The starting design is a 69-residue minibinder that lays two helices against FtsY, the bacterial signal recognition particle receptor. All structures and binding effects described here are predictions rather than measurements.

Target: MNLFKNLNLGKLKNGLTKTREKIFNSISETISGKAIIDEEVLDELEEVLITSDIGMDTAERVIEAARKSLKSEKERSEEKIISIIKNELIKSLDEHNKYKSEFEQIEKFKPFVILIVGVNGAGKTTTIGKLARNYKSAGLRVVIGSADTFRAAANEQLEIWAKRAGVDLIQREHGSDPSAVAYDTLISAKQSNADIVIIDTAGRLHTKTNLMDELKKIKRVLTKVLDYAPNEIFLVIDGNTGQNGLVQAQEFSKATDLTGLIITKLDGTAKGGIVFQITSEQKIPVKYIGVGEGIEDLQTFDSKEFVNAIFG

Starting binder: DAEAWRRRKAERLFEKGVKLLKYFKRRAEASGDPDDEAAFVLSARKLISKLRPLSPELADELRRIYEAM

This is the structural model for those sequences.
């Protein structure tokens, strides 16, 4: 079953228009009309990549690969240069993929447990609802745990999404211990033979000491119920935050071992190059991206299709 | 000569670093967005860090330029 792969290429390309215009047009302007691609052009390309939020380490690697491939002084094909850049960007995104296969991972662990972390406003609750709908549509039994117990609006939103998706929601009254919700969720999932558990959490980063202690406690409780849990810890980042998403990843890494990123709202920004920088600096793969408001706009991340979407 | 190579690399990185700092500073000022200010600060830290093994003197000069911005 390959329904984890929710990939609509038209929506992906349309959602990344601003990022494509920033990155691809700038690269094209730098190399168009050049008789040869020399060191000065490569320096300009490196600057374009960095100012497009791709990150210095990634930009250096891409340009070094281009330099090695362009040994001939007569080499000047725009198509070849773009191909080299695309291939190195794809390679950069793929370096940290730890999955062997989605099917093999789910079968090894029943239930497969996903802990979702992220600041308020990043799109965490809606992302959980969309993931649950996608897994349910793939034929999986899904249970959601609402451990963001101090935000009534978040709980109400998650209830609406769970109902729409046709999946069970485990929650307690407002102000309840988030760890108790996590515990209840795993117990309920075991009793119902769930395939996948998704646990929502608080995102109050401005009181970060309490948040990080809360996340550590939730993780400990999950592991006490199931010694392998959680299987994944996904950080949801608002793509509009640009470099601040990197700071958020660093802060959440102090409390948990992040295993993947979900980057939302990429349709609203030209800063989509941040995907490369966060992946490279945190050494954590991107699992899903959001390129719009609808359920279909949360897409399984595919490095080749993402890079193709920003390189026209 | 390894010292000459290191010096040339440091000078190129310093020159590029000044241009990049000016770009990120101007972007932050134009937008007023805290996220662009973070990009400016993080880029400066990264540039200084990359420059210091090559030339502590140029790294200190880049830091002073950054702090004056």
């Amino acid at each position: 079953m390959n329904l984890f792969k929710n990939l609509n290429l038209g929506k992906l390309k349309n959602g990344l228009t601003k990022t494509r215009e920033k990155i691809f047009n700038s690269i094209s302007e730098t190399i168009s009309g050049k008789a040869i691609i020399d060191e000065e052009v490569l320096d300009e390309l490196e600057e374009v990549l960095i100012t497009s939020d791709i990150g210095m380490d990634t930009a250096e690697r891409v340009i070094e690969a281009a330099r090695k491939s362009l040994k001939s002084e007569k080499e000047r094909s725009e198509e070849k240069i773009i191909s080299i850049i695309k291939n190195e960007l794809i390679k950069s995104l793929d370096e940290h993929n730890k999955y062997k296969s989605e099917f093999e991972q789910i079968e090894k662990f029943k239930p497969f447990v996903i802990l979702i972390v992220g600041v308020n406003g990043a799109g965490k609750t809606t992302t959980i609802g969309k993931l649950a709908r996608n897994y349910k549509s793939a034929g999986l039994r899904v249970v959601i745990g609402s451990a963001d117990t101090f935000r009534a609006a978040a709980n109400e939103q998650l209830e609406i999404w769970a109902k729409r998706a046709g999946v069970d929601l485990i929650q307690r009254e407002h102000g309840s211990d988030p760890s108790a919700v996590a515990y209840d969720t795993l117990i309920s999932a075991k009793q119902s033979n769930a395939d996948i558990v998704i646990i929502d959490t608080a995102g109050r980063l401005h009181t970060k000491t309490n948040l990080m202690d809360e996340l550590k406690k939730i993780k400990r409780v999950l592991t006490k119920v199931l010694d392998y849990a959680p299987n994944e810890i996904f950080l949801v980042i608002d793509g509009n935050t640009g470099q601040n998403g990197l700071v958020q990843a660093q802060e959440f890494s102090k409390a948990t071992d992040l295993t993947g990123l979900i980057i939302t709202k990429l349709d609203g920004t030209a800063k989509g190059g941040i995907v490369f920088q966060i992946t490279s600096e945190q050494k954590i793969p991107v699992k899903y991206i959001g390129v719009g408001e609808g359920i279909e706009d949360l897409q399984t991340f595919d490095s080749k299709e993402f890079v193709n979407a920003i390189f026209g | 000569d390894a010292e000459a190579w290191r010096r040339r690399k440091a000078e190129r990185l310093f020159e590029k670093g000044v241009k990049l700092l000016k770009y990120f500073k101007r972007r932050a000022e134009a937008s007023g967005d805290p996220d662009d200010e973070a990009a400016f600060v993080l880029s400066a830290r990264k540039l200084i860090s990359k420059l210091r093994p090559l030339s502590p003197e140029l790294a200190d000069e880049l830091r002073r330029i950054y702090e004056a911005m």

On the binder's first helix, Lys16, Lys19 and Arg27 form salt bridges with target Glu46, Glu47 and Asp53, while Leu20 and Phe24 cover target Ile50. On its second, Lys46 and Leu47 rest on target Met56, Lys50 pairs with target Asp57 and Glu60, and Asp36 with target Lys271. Each design mutates the template, the best binder so far.

Q: If I introduce K16R and L42M, does binding go down?

A: No, predicted binding holds steady. Binder Arg16 keeps the salt bridge to target Glu46 and adds Asp43 and Glu47. Binder Met42 touches target Gln243 but loses leucine's contact with Val247. The effects may cancel, or both be small. The template stays.

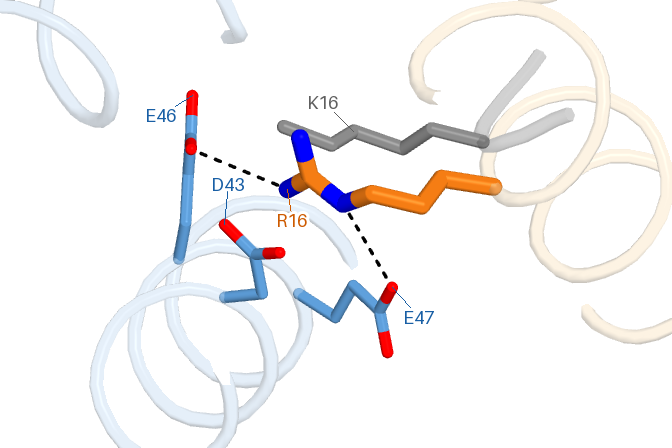
K16R beside target Asp43, Glu46 and Glu47, with the old side chain gray, the new one orange and target residues blue. The close-ups each come from a single predicted structure, whose polar contacts are dashed; only those that persist from model to model count as bonds in the text.

Q: Is binding preserved, improved or reduced following K16R and K19R?

A: Improved, by prediction, and this becomes the template. The binder's arginines keep the lysines' bridges to target Glu46 and Glu47, and both also reach Asp43. Arginine's broad charged tip plausibly suits these clustered acids.

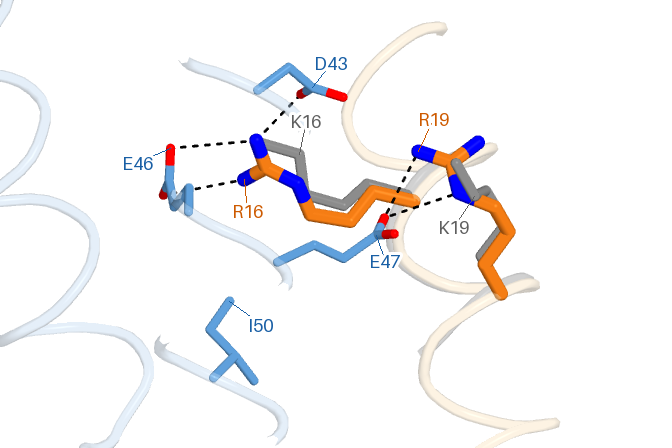
K16R and K19R with target Asp43, Glu46, Glu47 and Ile50.

Q: Can I order R19Y with K46R without worrying about losing binding?

A: No, binding is expected to drop sharply. Binder Tyr19 leans on target Glu47 but cannot make arginine's salt bridges to it and Asp43. Binder Arg46 keeps target Met56 and Asp57 and adds a bridge to Glu281. The lost charge may outweigh that gain.

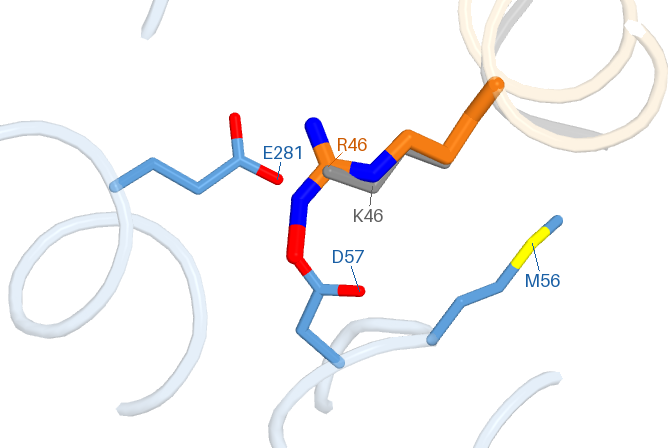
K46R with target Met56, Asp57 and Glu281.

Q: Are W5E, R16M, Y23F and K50R together bad news for binding?

A: Yes, modelled binding falls. Binder Met16 gives up the bridges to target Asp43 and Glu46, and binder Phe23 lacks the hydroxyl that bonded to the backbone of target Thr51. Binder Arg50 still pairs with target Asp57 and Glu60, while position 5 stays off the interface. Lost polar contacts are a likely cause.

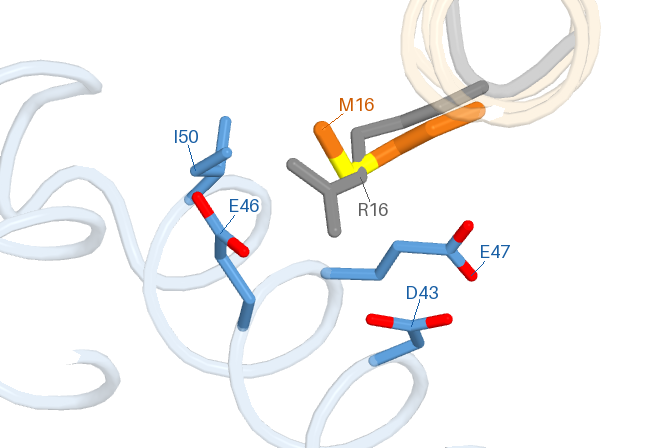
R16M with target Asp43, Glu46, Glu47 and Ile50.

Q: Do R16Y, L20F, D35E and L47I make the binder bind better?

A: No, predicted binding is far worse, with no reliable placement on the target. In the template, Arg16 bridges target acids, Leu20 and Leu47 meet target Ile50 and Met56, and Asp35 hydrogen-bonds to target Asn244. Which disturbance matters cannot be told.

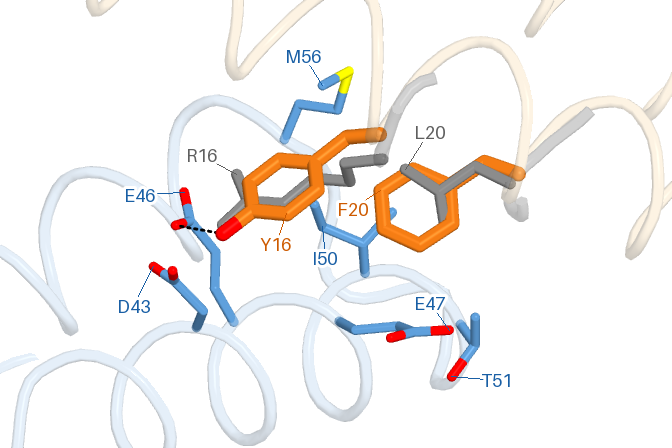
R16Y and L20F with target Asp43, Glu46, Glu47 and Ile50.

Q: If I introduce R12K and K50R, does binding go down?

A: No, computed binding stays about level, and the template is unchanged. Binder Arg50 keeps lysine's contacts and adds a hydrogen bond to the backbone of target Met56. Binder position 12, previously free, now bridges to target Asp43 but sits near the like-charged target Arg67. Binder Arg19 loses its own bridge to Asp43.

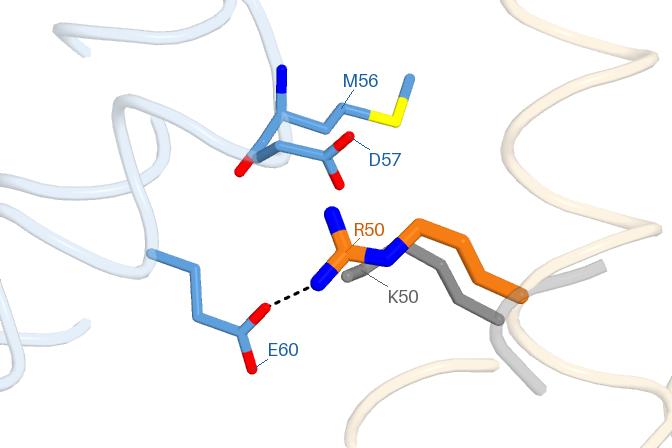
K50R with target Met56, Asp57 and Glu60.

Q: Is binding preserved, improved or reduced following R19E and D35A?

A: Reduced, in the prediction. Binder Glu19 lets go of target Asp43 and Glu47, as expected of an acid facing acids. Binder Ala35 still touches target Thr241 but loses the hydrogen bond to Asn244. Either loss could contribute.

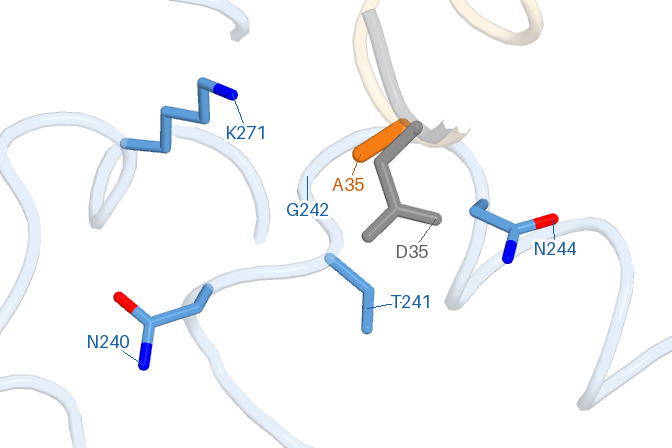
D35A with target Thr241, Asn244 and Lys271.

Q: Can I order Y23H, K46I, L47Y and K50Y without losing binding?

A: No, a large drop is predicted. Binder Ile46 and Tyr50 forfeit the salt bridges to target Asp57 and Glu60, though Tyr50 hydrogen-bonds to the latter. Binder His23 loses the backbone bond to target Thr51, while binder Tyr47 stays on target Met56. Leaving the acidic patch without these lysines probably hurts.

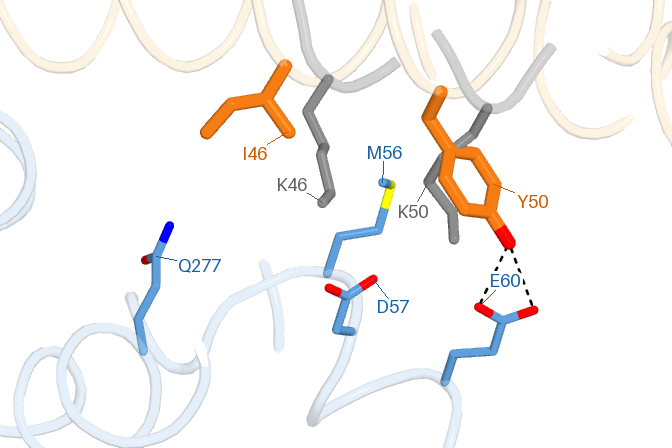
K50Y and K46I with target Met56, Asp57, Glu60 and Gln277.

Q: Are R12A, D35A, A39L and K50E bad news for binding?

A: Yes, modelled binding is far weaker, and the binder shifts. Its Glu50 puts negative charge beside target Asp57, where lysine had made a salt bridge, suggesting repulsion. Binder Ala35 loses target Thr241 and Asn244, binder position 39 moves from target Gln243 to Thr51, and position 12 remains unengaged.

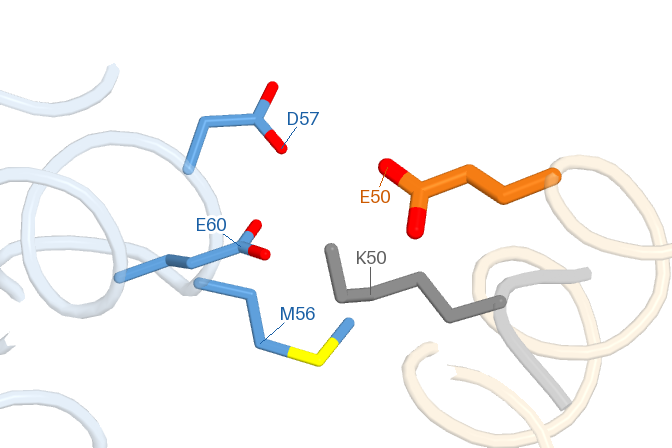
K50E with target Met56, Asp57 and Glu60.

Q: Do S43Y, K46E, I48L and K50R make the binder bind better?

A: Yes, predicted binding goes up, and all four enter the template. Binder Ser43 only grazed the target, whereas Tyr43 nestles against target Ile50, Met56 and Gln243 and hydrogen-bonds to Gln243 and Gln277. Binder Glu46 keeps target Met56 but loses Asp57, which binder Arg50 still holds along with Glu60. Binder Leu48 makes no lasting contact. Tyrosine's ring and hydroxyl seem well matched to this partly greasy, partly polar spot, although no design isolates the mutation.

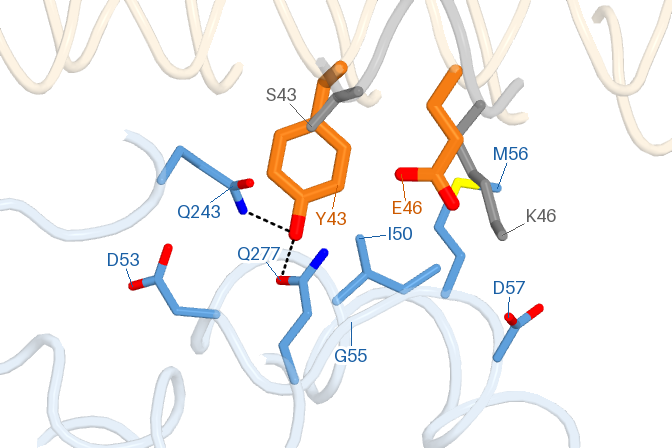
S43Y and K46E with target Ile50, Met56, Asp57, Gln243 and Gln277.

Q: If I introduce R19K, R27H, D35A and Y43R, does binding go down?

A: Yes, predicted binding drops steeply, and no dependable pose emerges. The mutations replace the binder's partners for target Asp43 and Glu47, Asp53 and Asn244, along with the ring against Ile50 and Met56. Their separate costs are unknown.

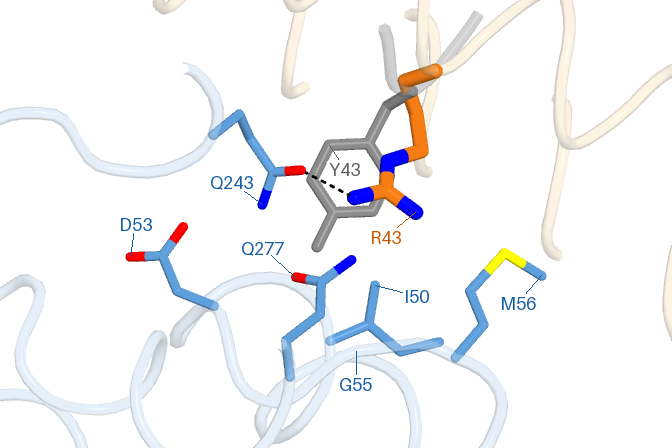
Y43R with target Ile50, Met56, Gln243 and Gln277.

Q: Is binding preserved, improved or reduced following R16Y, R19Q, L20D and D36E?

A: Greatly reduced, by prediction, and the pose is uncertain. The binder loses the arginines facing target Asp43, Glu46 and Glu47, and gains an acid where leucine touched target Glu47 and Ile50, probably a poor match. D36E lengthens the partner of target Lys271.

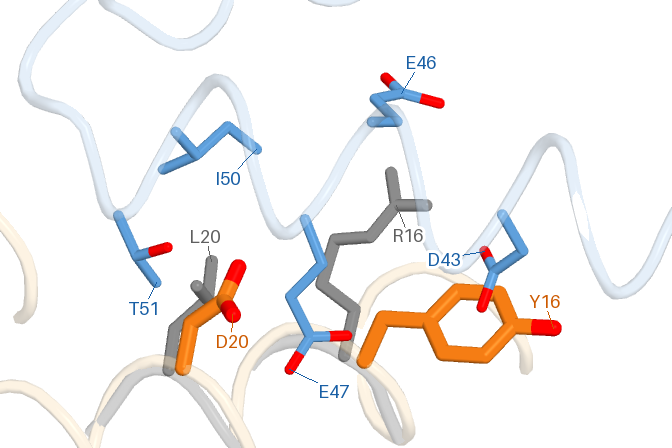
R16Y and L20D laid onto the template's pose, with target Asp43, Glu46, Glu47 and Ile50.

Q: Can I order K22A with Y23F without worrying about losing binding?

A: Yes, binding is expected to hold steady, and the template stays. Binder position 22 has no lasting contact either way. Binder Phe23 still rests on target Thr51 but drops the hydrogen bonds to that residue's backbone and to target Lys22. The hydroxyl therefore looks dispensable, making Y23F a less likely cause of the earlier decline alongside R16M.

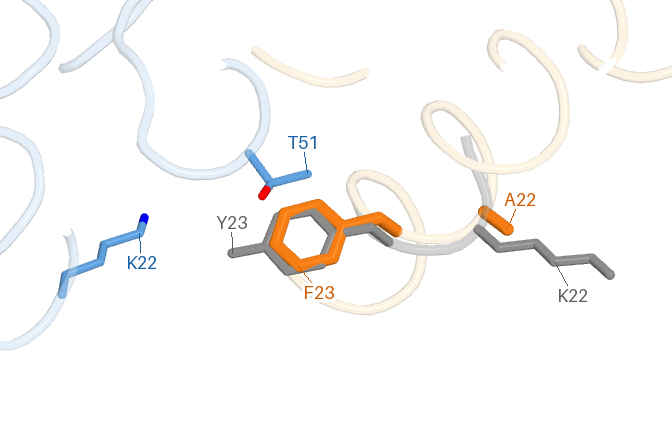
Y23F and K22A with target Lys22 and Thr51.

Q: Are R27L and Y43R bad news for binding?

A: Yes, computed binding is much worse. Binder Leu27 loses the salt bridge to target Asp53. Binder Arg43 finds target Glu281 but abandons tyrosine's packing and hydrogen bonds. The new bridge apparently cannot repay the combined losses.

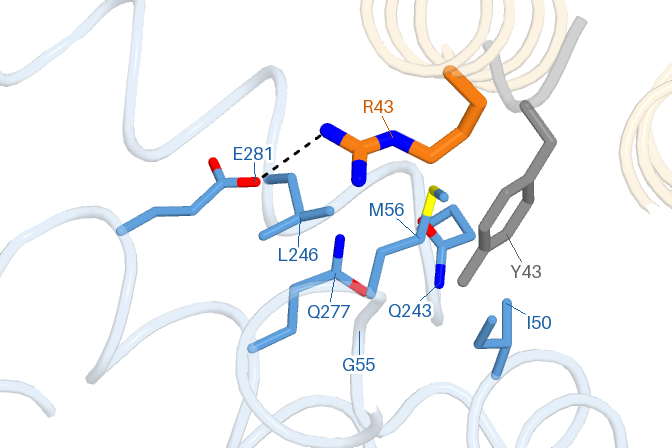
Y43R with target Ile50, Met56, Gln243, Gln277 and Glu281.

Q: Do Y23W, Y43R, E46K and L47F make the binder bind better?

A: No, predicted binding is far poorer, with no trustworthy pose to explain it. The binder loses Tyr43 and gains bulk at positions that faced target Thr51 and Met56. Restoring its Lys46, once paired with target Asp57, does not rescue the combination.

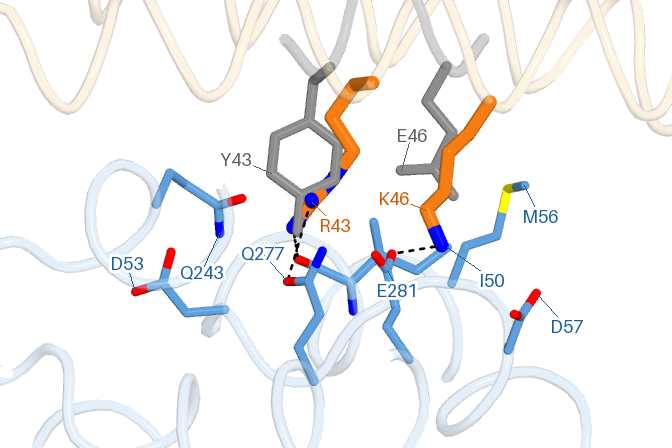
Y43R and E46K with target Ile50, Met56, Asp57 and Gln243.

The best design carries K16R, K19R, S43Y, K46E, I48L and K50R. It has a confidently modelled interface and is predicted to bind far better than the start.

Final binder: DAEAWRRRKAERLFERGVRLLKYFKRRAEASGDPDDEAAFVLYARELLSRLRPLSPELADELRRIYEAM

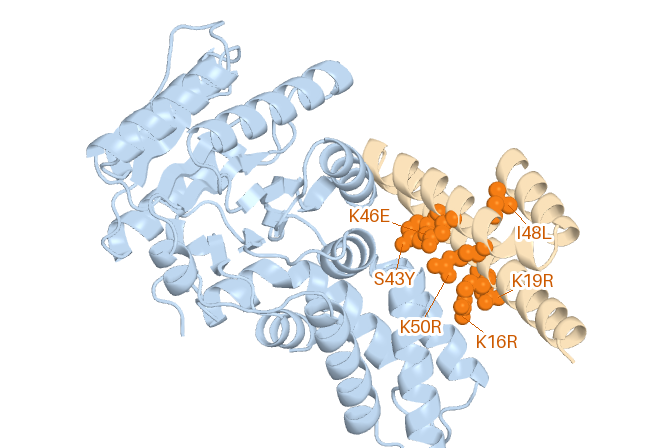
The final complex, with the target pale blue, the binder pale orange and side chains that differ from the start as orange spheres.

The predictions favor positive charge facing the target's acidic patches: arginines at binder positions 16 and 19 for Asp43, Glu46 and Glu47, and lysine or arginine at binder position 50 for Asp57 and Glu60. Between these, they favor binder Leu20, Phe24 and Leu47 over target Ile50 and Met56, joined by a tyrosine at 43 that also bonds to target Gln243 and Gln277. Binder position 23 accepts tyrosine or phenylalanine, and 46 need not be positive when Tyr43 and Arg50 are present. Binder Arg27, Asp35 and Asp36 appear worth keeping for target Asp53, Asn244 and Lys271.

Because the mutations come in groups, these preferences are inferences. The predictions argue against neutral or acidic replacements at binder positions 16, 19 and 50, an acid at 20, and arginine in place of Tyr43.